Nanobody swaps against a Ysc84 actin-binding domain

An arginine stands out at this site, set on a helix between a glutamate and a patch of hydrophobic side chains. The target is a Ysc84 actin-binding domain-containing protein from the Telluria group, and the binder is a nanobody.

Target sequence: MNNSTLLALRWAAAALLAGPVLAHAQDAPRSDTTSAAARQSAAAERHVVQAISVVRQLDMDERMRVLLAAAKGVFIVPKYTRAAIGVGAQGGAGLLLLRTADGGWSQPVFYDTAGLSLGLQVGAQGGMLAFVLNNQKAVDAFMKKTSIALNAKAGLTVVNWNRMVQGSAGAGDVVAWSDSRGVFGDAASIELTGVRYNQNLNNAYYHRTLSASDIIDGKTSNPQANLLVQALSASTAAH

Starting nanobody: DVQLQASGGGSVQAGGSLRLSCVASQNLSIFDLVGWYRQVPGSQRERVALIFFNFALYAGSVEGRFTISRDNAKNSIYLQMNNLKPEDSAVYYCRALNDLGYWGQGTQVTVSS

Co-folded model of the target and the binder:
């Protein structure tokens, strides 16, 4: 954890301020299908809020801020839980955000992580995960497929952040990070598989049927994501 | 404690060149990030050119004109600045960072039109 005495940093604890969340939402009575969409939308909103916490953790390391400033995108898994026999399910979502042409960040695209695998047996029970996408080849793994594979079979090198900061590895196509050292340890080989585009979650969050490209290209937005997008923009500002 | 000494600034006409040097007081190879930032009075420091682990990163405004290099044997970081423009005028600071970060005192670059 970075020491606060190093804070000549202007970490914009920028505008964590709420305001946005909910003012007076009173939903009309709905069918069972509408109730399912409301539950999905609420779940997506929770994932966005949890992703803000991931971005704050990434922001604590200047080296990670520099990596993100050069990156083409980031895939955030706010709550990875290792599935063990007799333990709860690997629940939750992954959120993809890509750099836009103006140097900002896109709206989040939601992915299902129920089957997520990292290609290794981890010692810790879970944590926050982030996968920094360094180039277009890594971005294409998300944008040109509905089932995601970040591994050597897909032509991608995934580098453990822990090894990169120890000088034991270069940056590769993707840098894998966790807030818990026990998730990746010093593993020399990391993969990401078992991740799929979540049509239902994206449809519910954005209130219409969309592809990943539609969302990335800015054909929609949800103001609820503004704080997440702002946190990434502040973390990657050129200072 | 690490000390960084930047030098090589000065005044040049637009289109000219300068080479900045930064010498570290101890082993430069321990740093994950080395490079150059600049600051115009009244603005925040901005990244100019960095060697970050095993690759170089440049601000868009200097790409193709500036070249960063490092010589670990001499504990030195260099910035070759070609085709200088008036908007490149600033105080240039070298930076070295691992778990801890260090700044040089800066060297003034002034580009006249």
């Amino acid at each position: 954890m970075n020491n606060s005495t190093l804070l000549a940093l202007r970490w914009a604890a920028a505008a964590l301020l709420a305001g946005p969340v909910l003012a007076h939402a009173q939903d009309a009575p709905r069918s069972d299908t509408t109730s399912a969409a409301a539950r999905q939308s609420a779940a997506a909103e929770r994932h966005v809020v949890q992703a803000i916490s991931v971005v704050r953790q990434l922001d604590m390391d200047e080296r990670m801020r520099v990596l993100l400033a050069a990156a083409k995108g980031v895939f955030i898994v706010p709550k990875y839980t290792r599935a063990a026999i007799g333990v709860g399910a690997q629940g939750g979502a992954g959120l993809l955000l890509l750099r836009t042409a103006d140097g900002g960040w896109s709206q989040p695209v939601f992915y299902d992580t129920a089957g997520l695998s990292l290609g290794l047996q981890v010692g810790a029970q879970g944590g926050m995960l982030a996968f920094v996408l360094n180039n277009q080849k890594a971005v294409d793994a998300f944008m040109k497929k509905t089932s995601i594979a970040l591994n050597a079979k897909a032509g991608l090198t995934v580098v453990n952040w822990n090894r990169m900061v120890q000088g034991s590895a270069g940056a590769g196509d993707v840098v894998a990070w966790s807030d818990s050292r026990g998730v990746f340890g010093d593993a020399a080989s990391i993969e990401l598989t078992g991740v799929r585009y979540n049509q239902n979650l994206n449809n519910a969050y954005y209130h219409r049927t969309l592809s990943a490209s539609d969302i990335i290209d800015g054909k929609t937005s949800n103001p609820q994501a503004n704080l997440l997008v702002q946190a990434l923009s502040a973390s990657t500002a050129a200072h | 404690d690490v000390q960084l000494q930047a030098s090589g600034g000065g005044s040049v006409q637009a289109g000219g060149s300068l080479r900045l040097s930064c010498v570290a007081s101890q082993n430069l190879s321990i740093f994950d990030l080395v490079g150059w930032y600049r600051q115009v009075p009244g603005s925040q420091r901005e990244r100019v050119a960095l060697i970050f682990f095993n690759f170089a990163l440049y601000a868009g405004s200097v790409e193709g004109r500036f070249t960063i290099s490092r010589d670990n044997a001499k504990n030195s970081i260099y910035l070759q600045m070609n085709n200088l423009k008036p908007e490149d005028s600033a105080v240039y600071y070298c930076r070295a960072l691992n778990d801890l970060g260090y700044w040089g005192q800066g060297t003034q670059v002034t580009v006249s039109s």

All structures and outcomes here are computed, with each swap judged from a predicted complex and nothing measured. Numbering runs sequentially along each chain and follows no antibody scheme.

The arginine is the target's Arg63, which pairs with Asp32 of the starting nanobody. Its neighbour Glu62 meets the binder's Tyr37 and Arg95, while target Val66 lies against the binder's Leu33, Leu50, Phe52 and Leu57. Each mutant is made from the current lead, initially this starting design, and every swap is in the binder.

Mutant 1. F53G removes the CDR2 ring that rests on the target's Met164. The mutant is a poorer predicted binder and is set aside. It cannot be placed reliably on the target, perhaps because glycine gives up hydrophobic contact and loosens the loop.

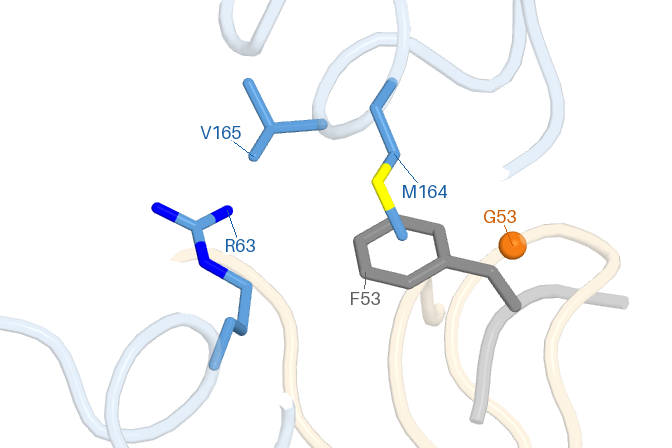
F53G, with the old side chain in gray, the new residue in orange and the target's Arg63, Met164 and Val165 in blue. These views use one predicted model apiece and draw its polar contacts as dashes; some don't hold up in repeat predictions, and the text doesn't count them.

Mutant 2. R95K exchanges the CDR3 arginine that forms a salt bridge with target Glu62 for another positive residue. Predicted binding is about the same, and Arg95 stays. Lysine preserves the bridge, although the binder's Asp32, Leu33 and Leu97 lose some packing. The charge may matter more than the group carrying it.

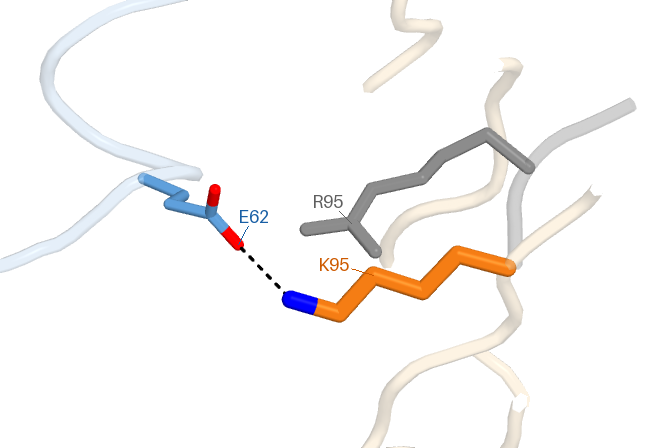
R95K beside the target's Glu62.

Mutant 3. F52L replaces a CDR2 ring lying against the target's Arg63, Val66 and Met164. This is a better predicted binder and becomes the current lead. Leucine keeps Arg63 and Val66 and trades Met164 for Leu67, while binder Phe53 gains target Trp161 and binder Arg47 reaches Val66. A smaller aliphatic side chain probably lets the loop settle more comfortably against the helix.

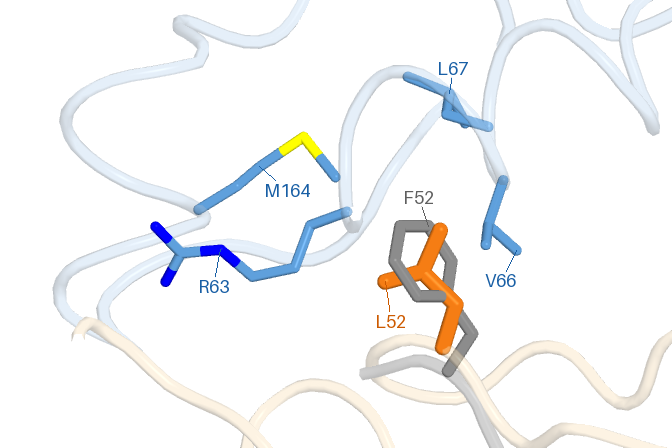
F52L among the target's Arg63, Val66, Leu67 and Met164.

Mutant 4. N98W puts tryptophan in place of a CDR3 asparagine whose backbone hydrogen-bonds to target Arg63. The result is a far poorer predicted binder, so Asn98 remains. No dependable pose emerges. The bulky indole may disturb the loop shape that presents this backbone to the arginine.

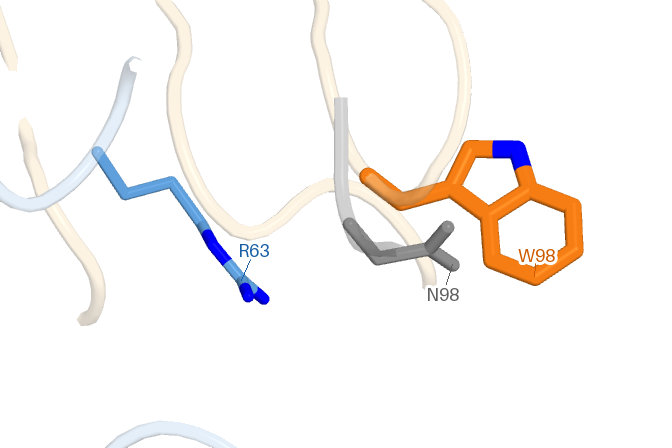
N98W next to the target's Arg63.

Mutant 5. D32A and D99S remove the CDR1 and CDR3 salt bridges to target Arg63, while F53Y adds a hydroxyl to the ring touching target Trp161, Met164 and Val165. A far poorer predicted binder results, and none of the swaps is kept. Its placement is uncertain. Lost charge pairing or a polar group on a hydrophobic patch could each be responsible.

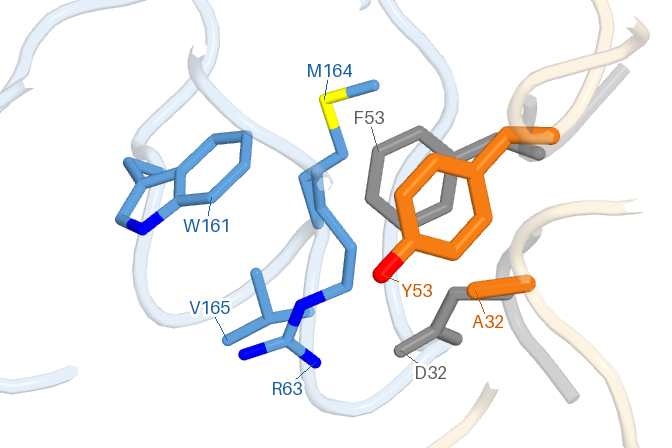
F53Y and D32A with the target's Arg63, Trp161, Met164 and Val165.

Mutant 6. F53I substitutes a branched aliphatic chain for that same ring on the target's Trp161, Met164 and Val165. The mutant is a much poorer predicted binder and is dropped. Isoleucine holds only Met164, and binder Phe55 leaves target Ala171, despite some new contacts elsewhere. Hydrophobicity alone seems insufficient here, and the reach and flat face of phenylalanine may be what counts.

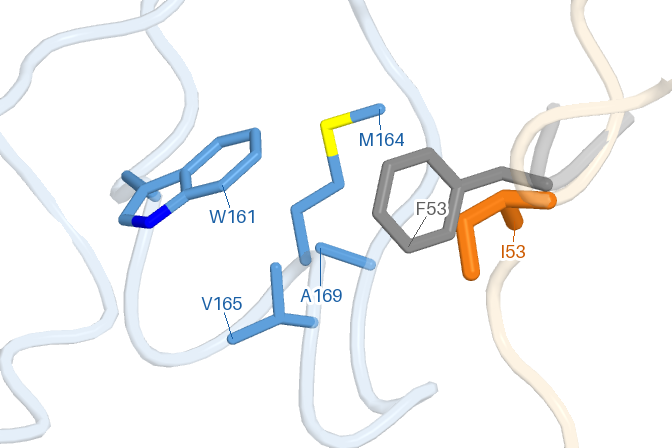
F53I near the target's Trp161, Met164, Val165 and Ala169.

Mutant 7. D99R reverses the charge of the CDR3 aspartate that pairs with target Arg63. It yields a better predicted binder, which takes over as the current lead. Arg99 has no consistent partner on the target, so the contacts do not explain the gain. The modelled salt bridge from position 99 is evidently dispensable.

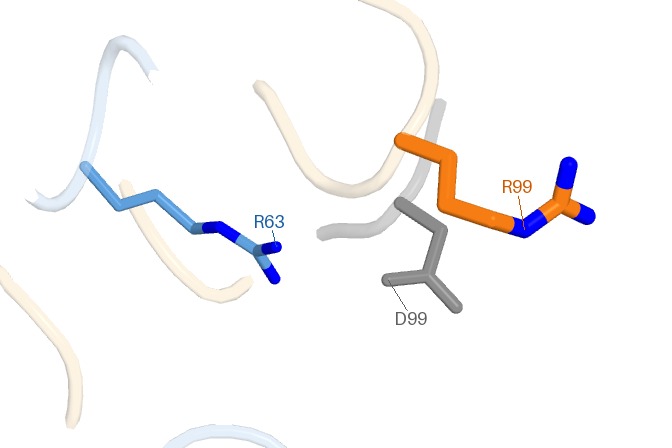
D99R beside the target's Arg63.

Mutant 8. D32Q neutralizes the partner of target Arg63, F53G removes the ring from the target's Trp161 patch, and L97M alters a CDR3 residue lying on target Glu62 and Arg63. Together they make a poorer predicted binder, and the current lead stands. Gln32 hydrogen-bonds to Arg63 and the backbone of target Val165, Gly53 only grazes Met164, and Met97 retains Glu62. Binder Leu52 moves its packing from Leu67 toward Trp161 and Met164, but these adjustments apparently fail to replace what is lost.

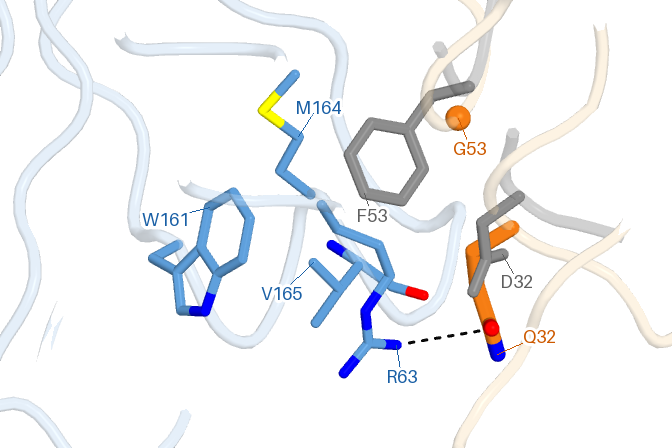
D32Q and F53G with the target's Arg63, Trp161, Met164 and Val165.

Mutant 9. L33F enlarges the CDR1 leucine seated against target Glu62 and Val66. This mutant is a far poorer predicted binder, and leucine is retained. There is no trustworthy pose to inspect, but the space against the helix may be too tight for a ring.

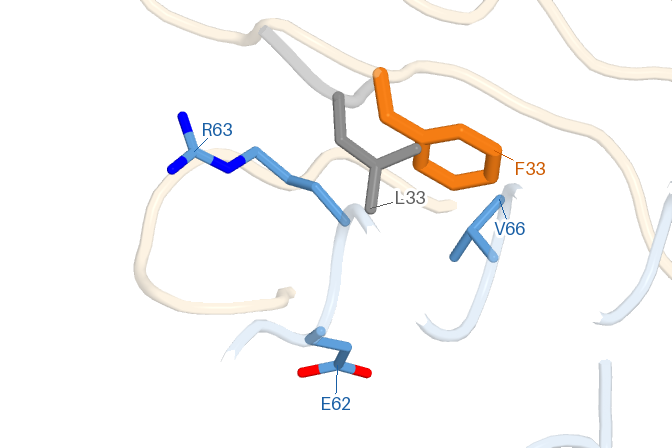
L33F by the target's Glu62, Arg63 and Val66.

Mutant 10. L52I and L57I reshape CDR2 leucines, the first touching target Arg63 and Leu67 and the second Ala70, while L97S shortens the residue on Glu62 and Arg63. The combination is a better predicted binder, and all three swaps enter the current lead. Ile52 adds Val66, Ile57 stays on Ala70, and Ser97 hydrogen-bonds to Glu62. In the binder's framework, Tyr37 loses its bond to Glu62 and Arg47 gains one to the backbone of target Thr236. Closer packing or a polar partner for the glutamate could explain the gain, but neither is isolated.

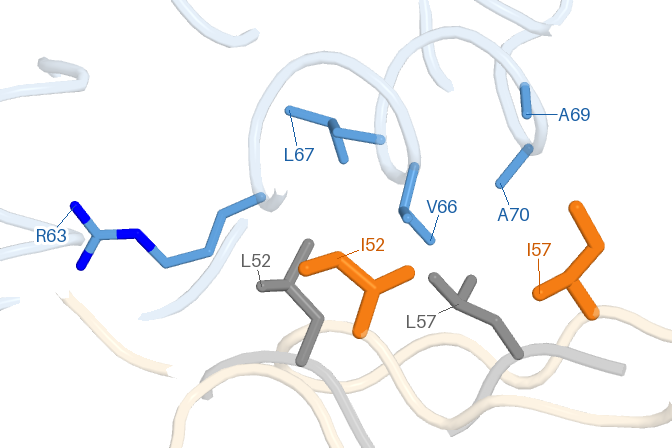
L52I and L57I along the target's Arg63, Val66, Leu67, Ala69 and Ala70.

Mutant 11. L100A trims a CDR3 leucine that makes no lasting contact with the target. The mutant is a comparable predicted binder, so the current lead is unchanged. Alanine makes none either, as suits a position outside the interface.

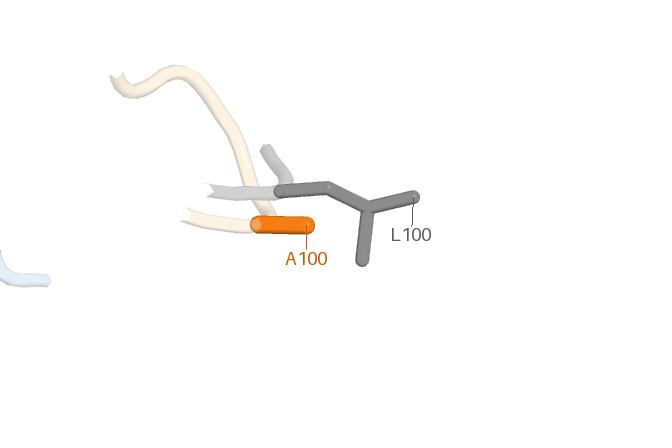
L100A, with no target residue near enough to be drawn.

Mutant 12. I52Y puts a ring where isoleucine meets target Arg63, Val66 and Leu67, S97Y replaces the serine bonded to Glu62, and R99Q neutralizes a residue that just brushes Arg63. The outcome is a far poorer predicted binder, which is discarded. It has no well-defined pose. Crowding at position 52 would agree with the earlier preference for leucine over phenylalanine, though the other swaps may contribute.

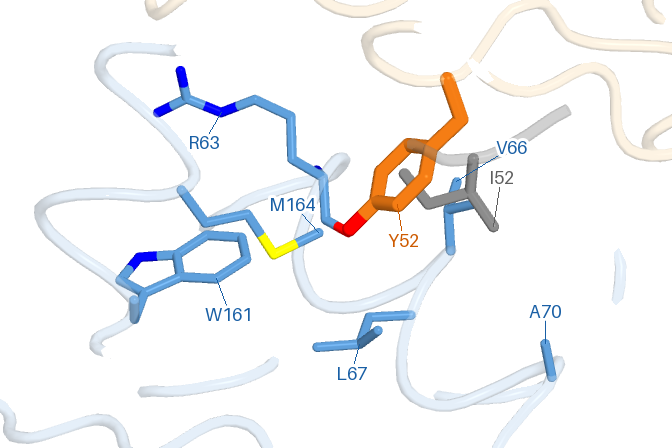
I52Y amid the target's Arg63, Val66, Leu67, Ala70, Trp161 and Met164.

Mutant 13. L28I changes a CDR1 residue with no regular target contact, I52Y again alters the contact with the Arg63 helix, and F55L removes a CDR2 ring from target Leu67, Asn134 and Ala171. This too is a far poorer predicted binder and goes no further. The complex is again uncertain. Tyr52 is common to this mutant and the previous one, which makes it a suspect without proving it the cause.

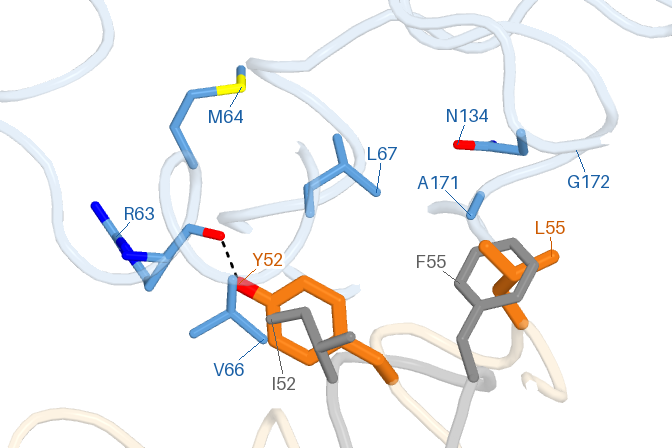
I52Y and F55L with target residues including Arg63, Val66, Leu67, Asn134 and Ala171.

Mutant 14. I52V shortens the side chain on target Arg63, Val66 and Leu67, F53H puts a polar ring at the Trp161 patch, and R99E makes the residue skirting Arg63 acidic. The mutant is a much poorer predicted binder, leaving the current lead in place. No reliable arrangement is found. Thinner hydrophobic packing is a plausible cause, as is the return of negative charge at position 99.

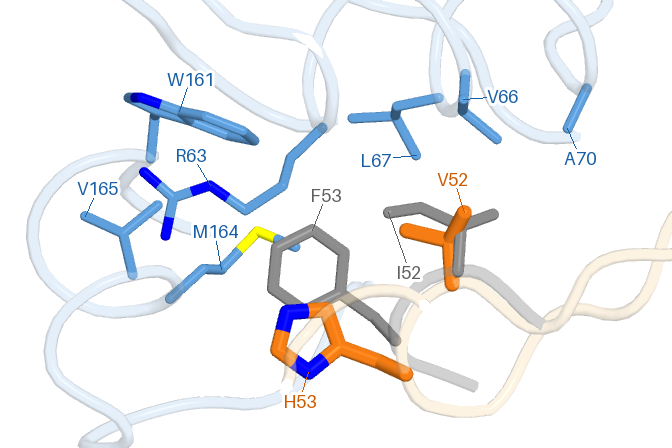
F53H and I52V laid onto the earlier design's pose, near target residues including Val66, Leu67, Trp161 and Met164.

Mutant 15. L33T replaces the leucine on target Glu62 and Val66, F53G strips the ring from Trp161, Met164 and Val165, and S97T adds a methyl to the serine bonded to Glu62. These give a far poorer predicted binder and are not carried forward. The mutant lacks a convincing pose. F53G is already unfavourable alone, and losing Leu33 may compound the damage.

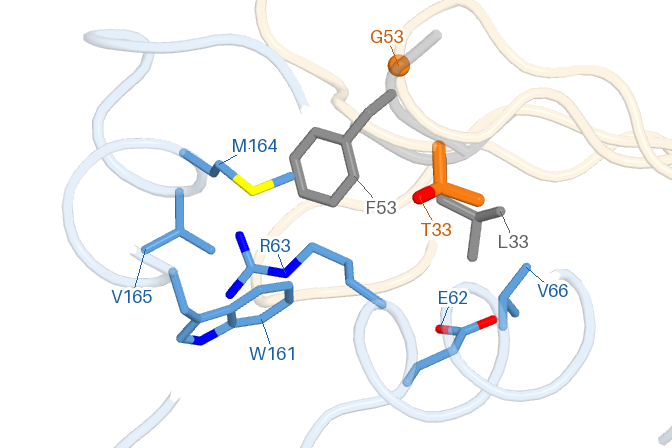
F53G and L33T laid onto the earlier design's pose, near target residues including Glu62, Val66, Trp161 and Met164.

Mutant 16. A56K in CDR2 and L100A in CDR3 change residues without stable target contacts, while S97R replaces the serine bonded to target Glu62. The mutant is a better predicted binder and becomes the current lead with all three swaps. Arg97 forms a salt bridge with Glu62 and lies against Arg63 despite their like charges, and binder Tyr37 regains its bond to Glu62. Lys56 and Ala100 find no steady partners. The new bridge is the likeliest explanation, although S97R is not tested alone.

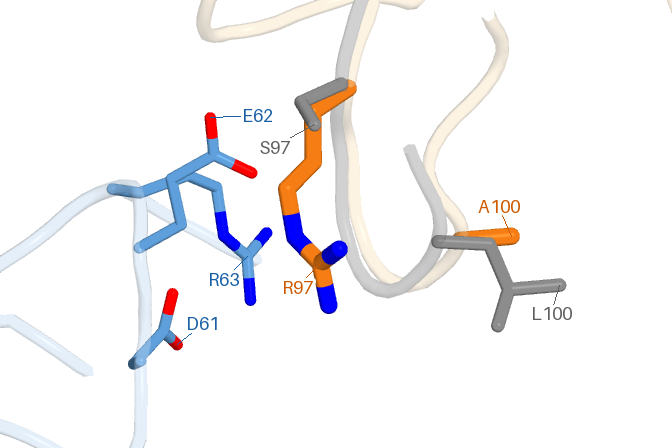
S97R and L100A with the target's Asp61, Glu62 and Arg63.

Mutant 17. F55W enlarges the ring on target Leu67, Asn134 and Ala171, R95E reverses a charge paired with Glu62, and R99G removes a side chain at the edge of Arg63. This is a far poorer predicted binder and is not adopted. The nanobody shifts, placing Trp55 on target Arg63, Trp161, Met164 and Val165 and Gly99 faintly against Ala238 and His239. Glu95 has no stable contact, and binder Leu33 and Tyr37 let go of Glu62. Repulsion from that glutamate and the larger ring could both drive the move.

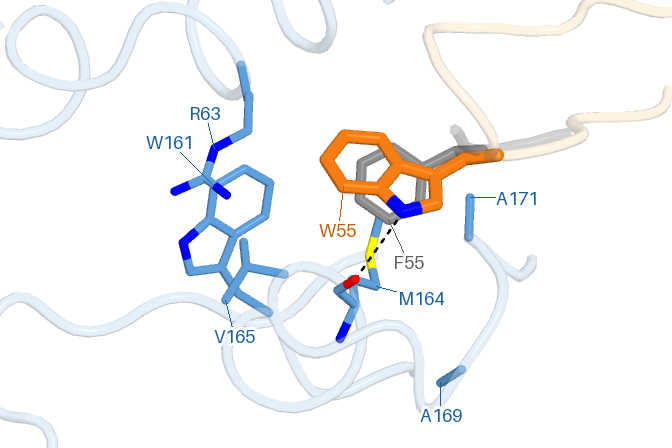
F55W, with the old binder laid onto the new pose, near target residues including Arg63, Trp161, Met164 and Val165.

The best design overall is mutant 16, a far better predicted binder than the start, with a confidently modelled interface. Relative to the start it carries F52I, A56K, L57I, L97R, D99R and L100A.

Final nanobody: DVQLQASGGGSVQAGGSLRLSCVASQNLSIFDLVGWYRQVPGSQRERVALIIFNFKIYAGSVEGRFTISRDNAKNSIYLQMNNLKPEDSAVYYCRARNRAGYWGQGTQVTVSS

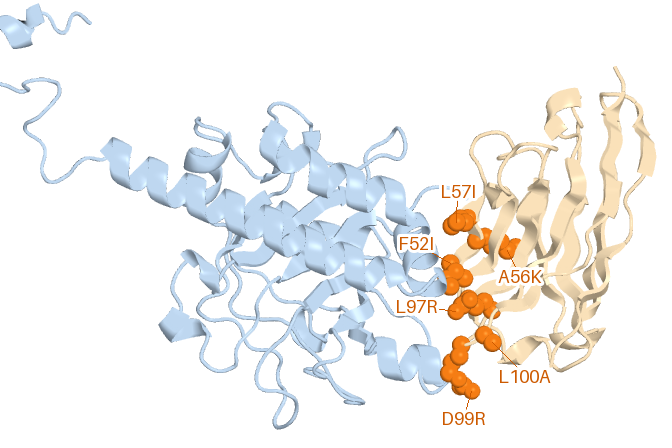
The whole final complex, with the target pale blue, the binder pale orange and side chains that differ from the start as orange spheres.

The predictions favour a binder that satisfies the target's adjacent charges and covers the hydrophobic surface beside them. Target Glu62 is best served by positive side chains at binder positions 95 and 97, with a hydrogen bond from Tyr37. Target Arg63 takes binder Asp32 and the backbone of Asn98, but it needs no acid at position 99, where arginine does better than aspartate.

Along the target helix from Val66 to Ala70, the favoured binder residues are medium-sized and aliphatic: Leu33, Leu50, and leucine or isoleucine at 52 and 57. Phenylalanine is preferred at 53, facing target Trp161 and Met164. Binder Phe55 covers target Leu67, Asn134 and Ala171, though the case for it rests on combined swaps, and binder Arg47, never varied, holds the target's backbone near its C terminus.

The predictions argue against aromatic rings at binder positions 33 and 52, tryptophan at 98, and giving up Phe53. Less directly, they also argue against an acid at 95 and against removing the charge of Asp32.